Student: The target is a winged helix-turn-helix transcriptional regulator from Rhodobacterales: MKQDQKPRPRQLTSFVTFRLARLQASLNAQATAILKANSGLSLVEWRILQTLEWFEFNTLKQLSDVTEIDKGQLSRKIAAMVDKGLLEQTPDDLDKRVQHLNLTQRARDICAKAVPIMQARQDHLLKDVSKDDLEEFYKVIAKLEAASKTREIP

The starting nanobody, numbered sequentially, is: QVQLVESGGGPVEAGGSLRLSCAASGRTDRPYLMAWFRQAPGKEREFLSVLSARGTRTSIADSVKGRFTMSRDPAKITVYLQMNGLKPEDTAVYYCAAAGYHLGIDLDFKYAYEDWGQGTQVTVSS

Here is the predicted structure of the unmutated complex.
Amino acid sequence: MKQDQKPRPRQLTSFVTFRLARLQASLNAQATAILKANSGLSLVEWRILQTLEWFEFNTLKQLSDVTEIDKGQLSRKIAAMVDKGLLEQTPDDLDKRVQHLNLTQRARDICAKAVPIMQARQDHLLKDVSKDDLEEFYKVIAKLEAASKTREIP
Amino acid sequence: QVQLVESGGGPVEAGGSLRLSCAASGRTDRPYLMAWFRQAPGKEREFLSVLSARGTRTSIADSVKGRFTMSRDPAKITVYLQMNGLKPEDTAVYYCAAAGYHLGIDLDFKYAYEDWGQGTQVTVSS
Repeated sequence: MKQDQKPRPRQLTSFVTFRLARLQASLNAQATAILKANSGLSLVEWRILQTLEWFEFNTLKQLSDVTEIDKGQLSRKIAAMVDKGLLEQTPDDLDKRVQHLNLTQRARDICAKAVPIMQARQDHLLKDVSKDDLEEFYKVIAKLEAASKTREIP
Repeated sequence: QVQLVESGGGPVEAGGSLRLSCAASGRTDRPYLMAWFRQAPGKEREFLSVLSARGTRTSIADSVKGRFTMSRDPAKITVYLQMNGLKPEDTAVYYCAAAGYHLGIDLDFKYAYEDWGQGTQVTVSS
């Protein structure tokens, strides 16, 4: 006989990963709408431009590695951004086979106008979140990130 | 992980200048942002300035704009905070921080930074 069942919160575990995916989709949809209305940029274009501007990854390999976007898909997006006048590719001074990605001045101007709007979006998202709750949220995120790096579960 | 060591703090008279340094070591084979924060007694840690991974862009907090300038040594992974026109209100522990790749635009937020130095004390007398 084995009937001492204690309910397990299995729904709670599934709820965490499911809710994170839904939240991410909702946040992406909001950012997409705001960026389109105020800059004409897609979310992917915005992320590529911000990555190149602040972290200054300027090769396709570097950008693919950090964004985790397939190189082929990323290459097509970059080519489209060059055609739109957002990016330029230039050969490396020492090795012509290496190509560097740089923002055009037009892209810098678009981003400079979009940054304060995207900062206001962030302020809106957090307006009802206390500082203490936000600090605890970042602690929980860090624990989940660390736990998710393991590929084998003991 | 990047290890950070601040230096150059100390006592200074009001109106004076100081130059803080932050030397980075450890895992420096990847691009990272470098930033300066400060914390006055009884106050929260306050963002001052951030420098892009290759040092070509900066952002500086309005509270210190025109008085503080962030820069880096192009030959080294060392960043500086030049502080001019110091006031007693600038008395604080000054921290260097580093952030690996992320897509956040709120670079003035302390949780954007994963590595922190121990801090250096700046004391401005009136």

Tutor: All structures here are modelled, and every effect on binding is a prediction rather than a measurement.

Student: Is p.Ala99Asp with p.Phe109Leu predicted to be favourable for binding?

Tutor: No, it is predicted to be unfavourable. In CDR3, Phe109 rests against target Leu134 and Tyr138, whereas the smaller leucine finds no stable partner. Asp99 loses alanine's faint touch on target Phe55. Either replacement could be responsible, and the starting design remains our template.

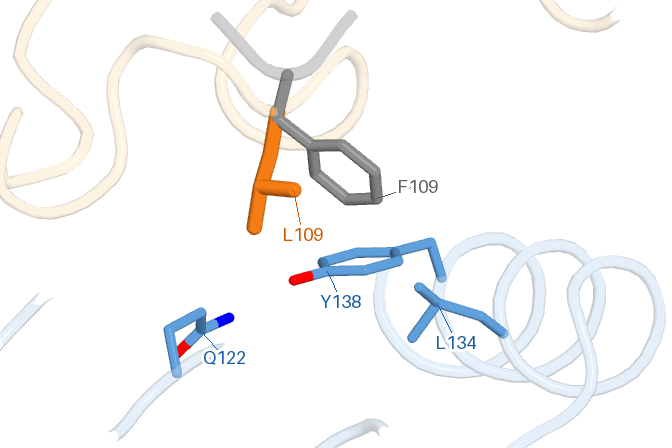
Binder p.Phe109Leu near target Leu134 and Tyr138, with the old side chain gray, the new orange and target residues blue. In every panel, a dashed line is a polar contact in that particular model; the text follows the consensus of the predictions, so the two can differ.

Student: Does p.Leu107Arg with p.Tyr111Lys strengthen modelled binding?

Tutor: No, predicted binding weakens greatly. Leu107 lies against target Trp54, and Tyr111 against target Glu135 and Tyr138. Positive charges may suit these largely aromatic surfaces poorly, but the mutant cannot be placed reliably.

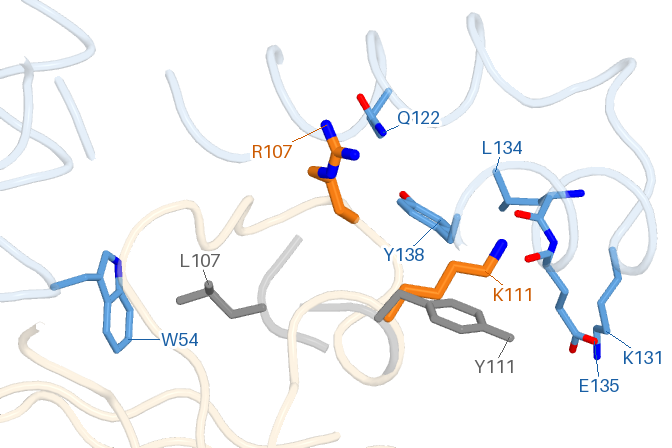
Binder p.Leu107Arg and p.Tyr111Lys, overlaid on the template pose, near target Trp54, Glu135 and Tyr138.

Student: What is the effect of p.Leu33Ile with p.Ala53Arg?

Tutor: Positive, as modelled, so this becomes the template. In CDR2, Arg53 keeps alanine's backbone bond to target Trp54, while reaching target Phe57 and hydrogen-bonding to the backbone of target Phe55 and Glu56. In CDR1, Ile33 keeps target Phe55 but loses Trp54. Arginine's reach plausibly helps, though neither replacement appears alone.

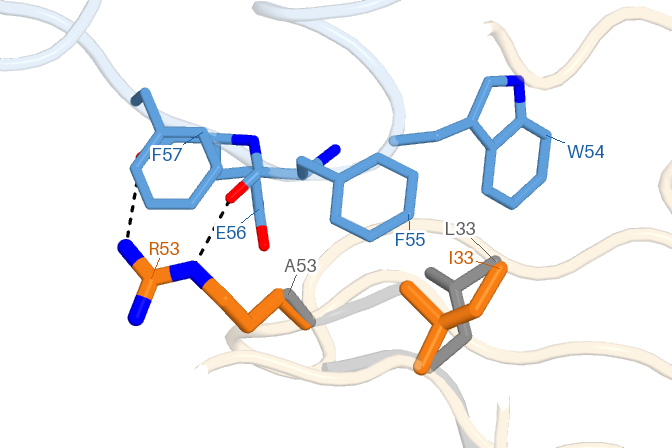
Binder p.Leu33Ile and p.Ala53Arg beside target Trp54, Phe55, Glu56 and Phe57.

Student: Would p.Arg53His be expected to raise or lower binding?

Tutor: It is predicted to lower it. Histidine retains target Trp54 and Phe55 but loses Phe57 and the additional bonds to the target backbone. This suggests that arginine's length and hydrogen-bond donors matter, and Arg53 stays.

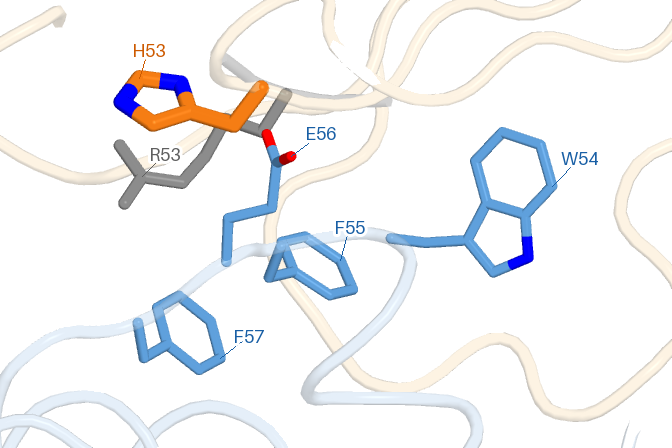
Binder p.Arg53His beside target Trp54, Phe55, Glu56 and Phe57.

Student: Is p.Gly55Arg with p.Arg57Lys a downgrade?

Tutor: Yes, a large predicted downgrade. Lys57 preserves the salt bridge to target Glu53, but binder Ser52, Arg54 and Thr56 all lose hydrogen bonds to target Glu56. Replacing the flexible glycine, which only grazes that glutamate, may distort CDR2.

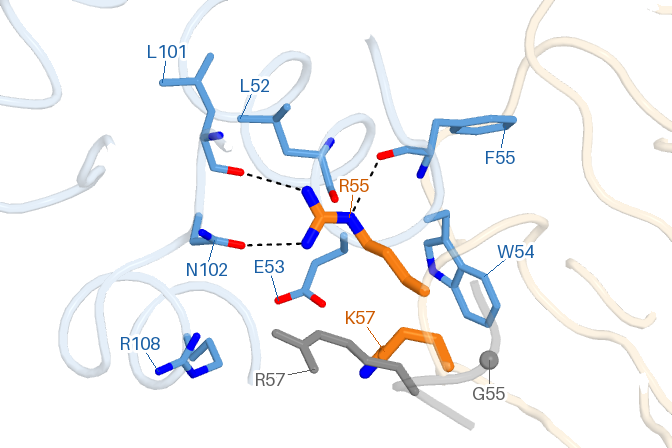
Binder p.Gly55Arg and p.Arg57Lys near target Glu53, Trp54, Asn102 and Arg108.

Student: Is p.Thr58Asn predicted to be stronger, weaker or unchanged?

Tutor: Much weaker, by prediction. Thr58 only brushes target Trp54, and asparagine has no lasting contact. The nanobody shifts, and binder Ser52 and Arg54 lose their hydrogen bonds to target Glu56, although binder Arg72 gains a salt bridge there. The branched threonine may support CDR2's shape.

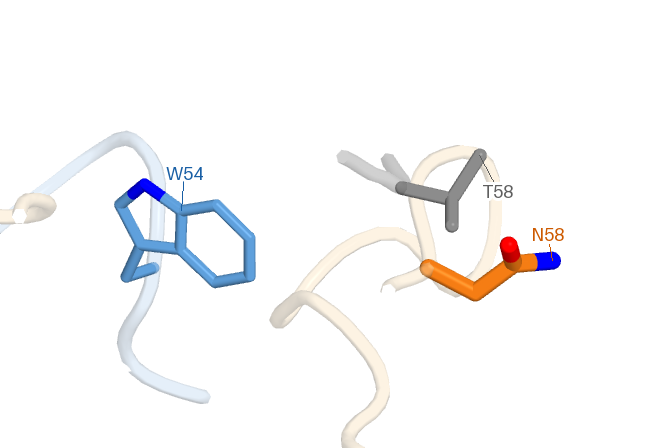
Binder p.Thr58Asn near target Trp54.

Student: Is p.Ser59Asn with p.Gly100Ser a favourable change?

Tutor: It is predicted to be neutral, so the template stands. Asn59 meets target Trp54 as serine does, and position 100 stays at the fringe of target Phe55. Binder Arg30 gains a hydrogen bond to target Asp65's backbone, while binder Tyr101 loses target Val66.

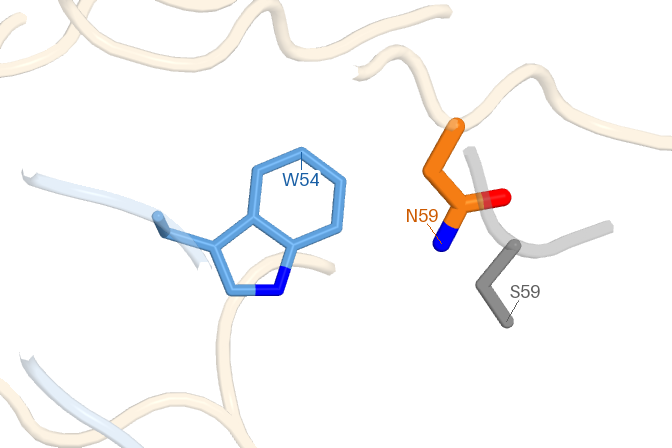
Binder p.Ser59Asn beside target Trp54.

Student: Does p.Arg57Gln with p.His102Met bring stronger predicted binding?

Tutor: No, modelled binding falls sharply. Gln57 hydrogen-bonds to target Trp54 but, being uncharged, forfeits the salt bridge to target Glu53. Met102 loses histidine's light touch on target Phe55. The pose moves and bonds to target Glu56 break. The missing charge is a plausible, unproven cause.

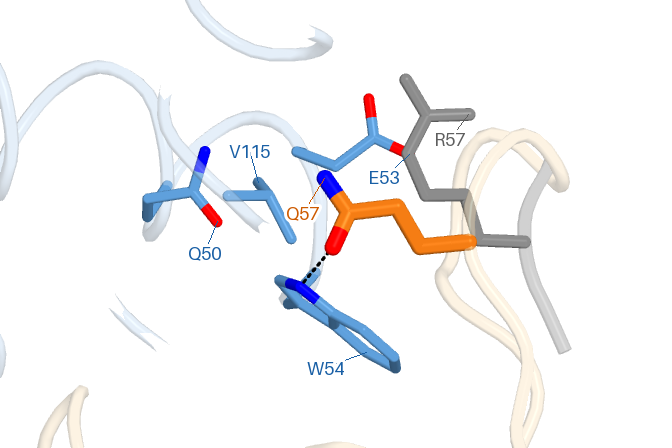
Binder p.Arg57Gln near target Glu53 and Trp54, with the old binder overlaid on the new pose.

Student: What effect does p.Gly55Asn with p.Thr56Ser have?

Tutor: A strongly negative one, computationally. In the template, Gly55 skims target Glu56 and Thr56 hydrogen-bonds to it. The mutant has no dependable pose to interpret, but serine keeps a hydroxyl, so suspicion again falls on losing glycine.

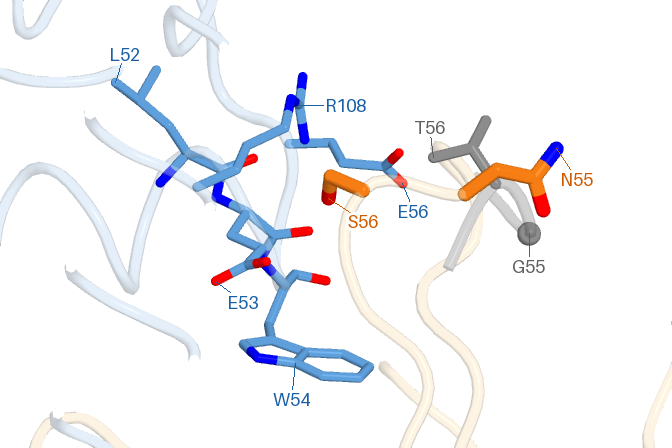
Binder p.Gly55Asn and p.Thr56Ser, overlaid on the template pose, near target Glu53, Trp54 and Glu56.

Student: Is p.Pro31Leu with p.Leu107Asn predicted to raise or lower binding?

Tutor: It is expected to lower it greatly. Pro31 sits against target Phe57, and Leu107 against target Trp54. Losing proline's rigidity or putting a polar amide against tryptophan could each hurt, but the mutant's placement is too uncertain to tell.

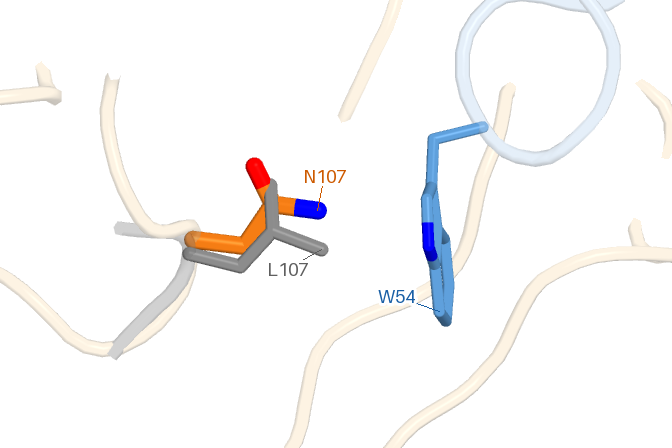
Binder p.Leu107Asn, overlaid on the template pose, beside target Trp54.

Student: Should p.Ile33Val with p.Ser52Met count as a downgrade?

Tutor: Yes, a severe one in the predictions, with no trustworthy pose. Ile33 touches target Phe55, while Ser52 nestles against target Trp54 and hydrogen-bonds to Glu56. Valine shortens the reach, and methionine removes the hydroxyl and may crowd the site.

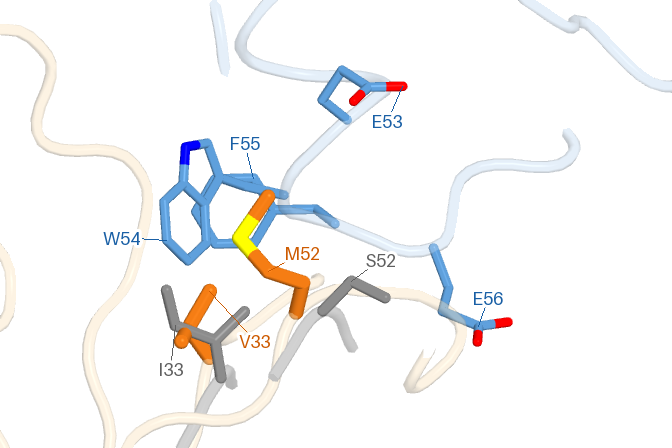
Binder p.Ile33Val and p.Ser52Met near target Trp54, Phe55 and Glu56.

Student: Where is p.Arg57Lys with p.Leu107Phe predicted to fall: stronger, weaker or unchanged?

Tutor: Essentially unchanged in the model, so the template stays. Lys57 keeps the salt bridge to target Glu53, and Phe107 covers target Trp54 while adding Phe55. Lysine's tolerance here points toward p.Gly55Arg as the problem in the earlier pairing.

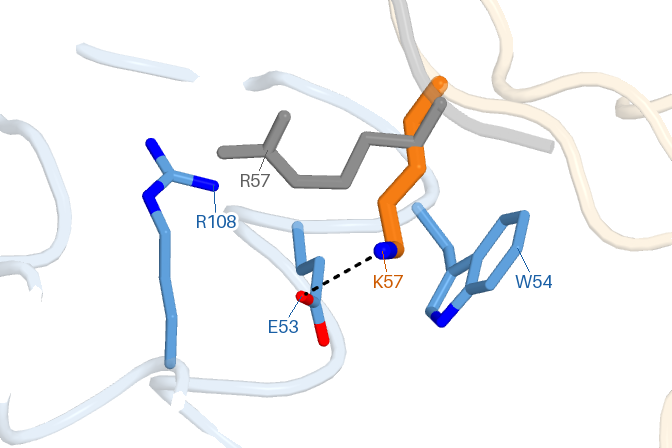
Binder p.Arg57Lys near target Glu53, Trp54 and Arg108.

Student: Is p.Asp106Pro with p.Tyr111Thr favourable?

Tutor: No, it is predicted to be highly unfavourable, and no convincing pose emerges. Asp106 only grazes target Gln122, while Tyr111 leans on target Leu134 and Tyr138. Proline could constrain CDR3 awkwardly, and threonine lacks the ring's broad surface.

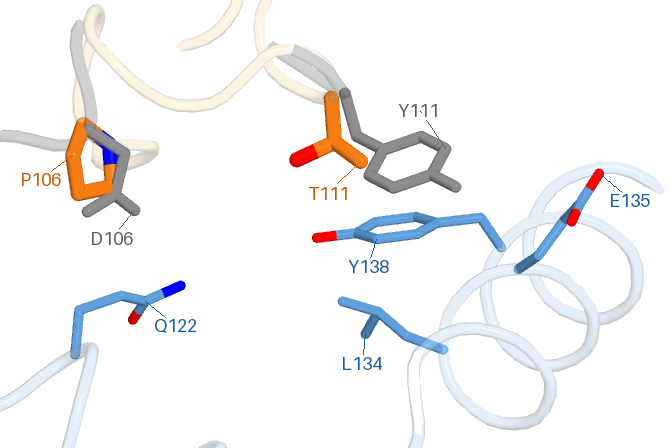
Binder p.Asp106Pro and p.Tyr111Thr, overlaid on the template pose, near target Gln122, Leu134 and Tyr138.

Student: Does p.Asp108Phe strengthen computed binding?

Tutor: Yes, stronger binding is predicted, and this becomes the template. Aspartate has no steady partner, whereas phenylalanine settles against target Val115 and Gln119, probably covering helix surface that suits a nonpolar ring. Binder Leu103 and Ile105 also gain target Thr67 and Phe55, respectively, although binder Phe109 loses target Leu134.

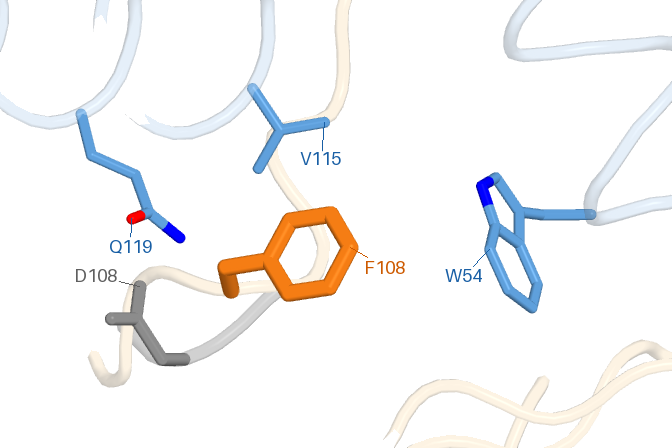
Binder p.Asp108Phe near target Trp54, Val115 and Gln119.

Student: What is the effect of p.His102Ser with p.Ala112Tyr?

Tutor: Positive, by prediction, and both join the template. Neither old residue holds the target, nor does Ser102, and Tyr112 merely brushes target Phe55. Direct contacts therefore explain little. The benefit may be indirect, since binder Asp106 now hydrogen-bonds to target Gln122 and binder Ile105 reaches target Gln50.

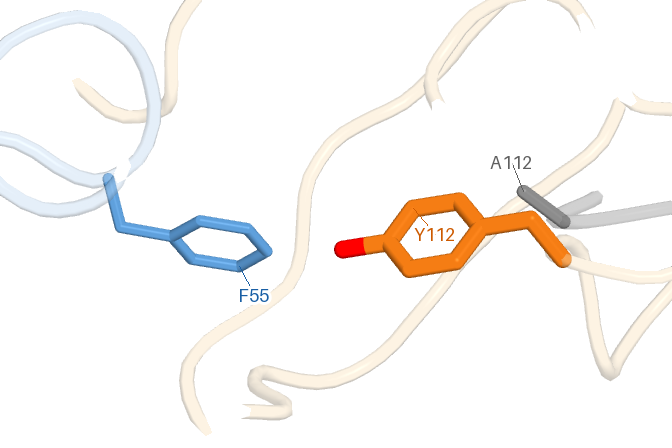
Binder p.Ala112Tyr near target Phe55.

Student: Would p.Thr56Ser with p.Leu107Ile be expected to raise or lower binding?

Tutor: Neither; predicted binding is about the same, and the template stands. Ser56 keeps the hydrogen bond to target Glu56, and Ile107 still meets target Trp54. Serine's tolerance further implicates p.Gly55Asn in their earlier pairing.

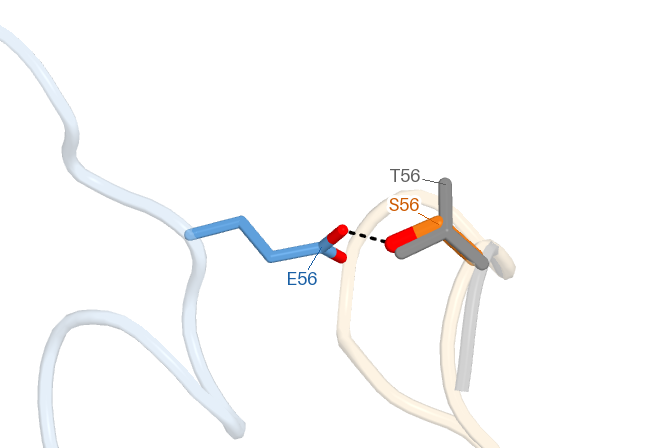
Binder p.Thr56Ser beside target Glu56.

Student: Is p.Leu107Ile alone a downgrade?

Tutor: No, it is modelled as a lateral move and is not kept. Isoleucine rests on target Trp54 just as leucine does, suggesting that hydrophobic character matters more here than exact shape.

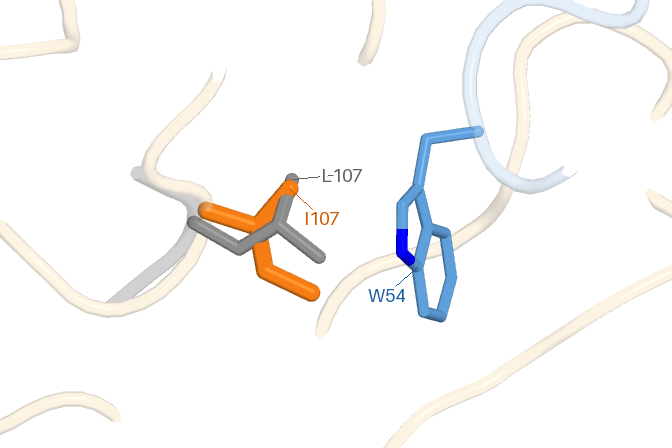
Binder p.Leu107Ile beside target Trp54.

Student: Which design comes out best, and what does this target want?

Tutor: The best carries p.Leu33Ile, p.Ala53Arg, p.His102Ser, p.Asp108Phe and p.Ala112Tyr, and is predicted to bind far better than the start: QVQLVESGGGPVEAGGSLRLSCAASGRTDRPYIMAWFRQAPGKEREFLSVLSRRGTRTSIADSVKGRFTMSRDPAKITVYLQMNGLKPEDTAVYYCAAAGYSLGIDLFFKYYYEDWGQGTQVTVSS

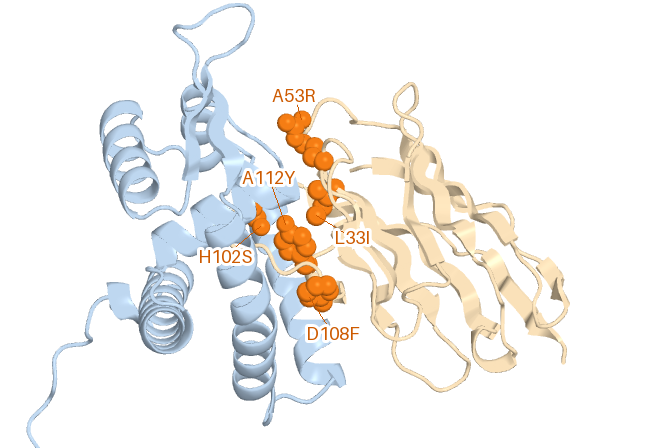
The final complex, with the target pale blue, the binder pale orange and side chains differing from the start as orange spheres.

Tutor: The predictions favor nonpolar cover for target Trp54, Phe55 and Phe57, supplied by binder Pro31, Ile33, Tyr101 and a hydrophobic residue at 107. In CDR2, they favor Arg53 reaching the target backbone, small hydroxyl residues at 52 and 56 for target Glu56, and a positive charge at 57 for target Glu53. In CDR3, they favor aromatic rings: Phe108 against target Val115 and Gln119, and Phe109 and Tyr111 around target Tyr138.

They argue against replacing binder Gly55 or Thr58, enlarging 52, making 107 polar or charged, and removing the rings at 109 and 111. Most of those warnings come from paired replacements, so they are less certain than the preferences for Arg53 over histidine, Thr58 over asparagine and Phe108 over aspartate.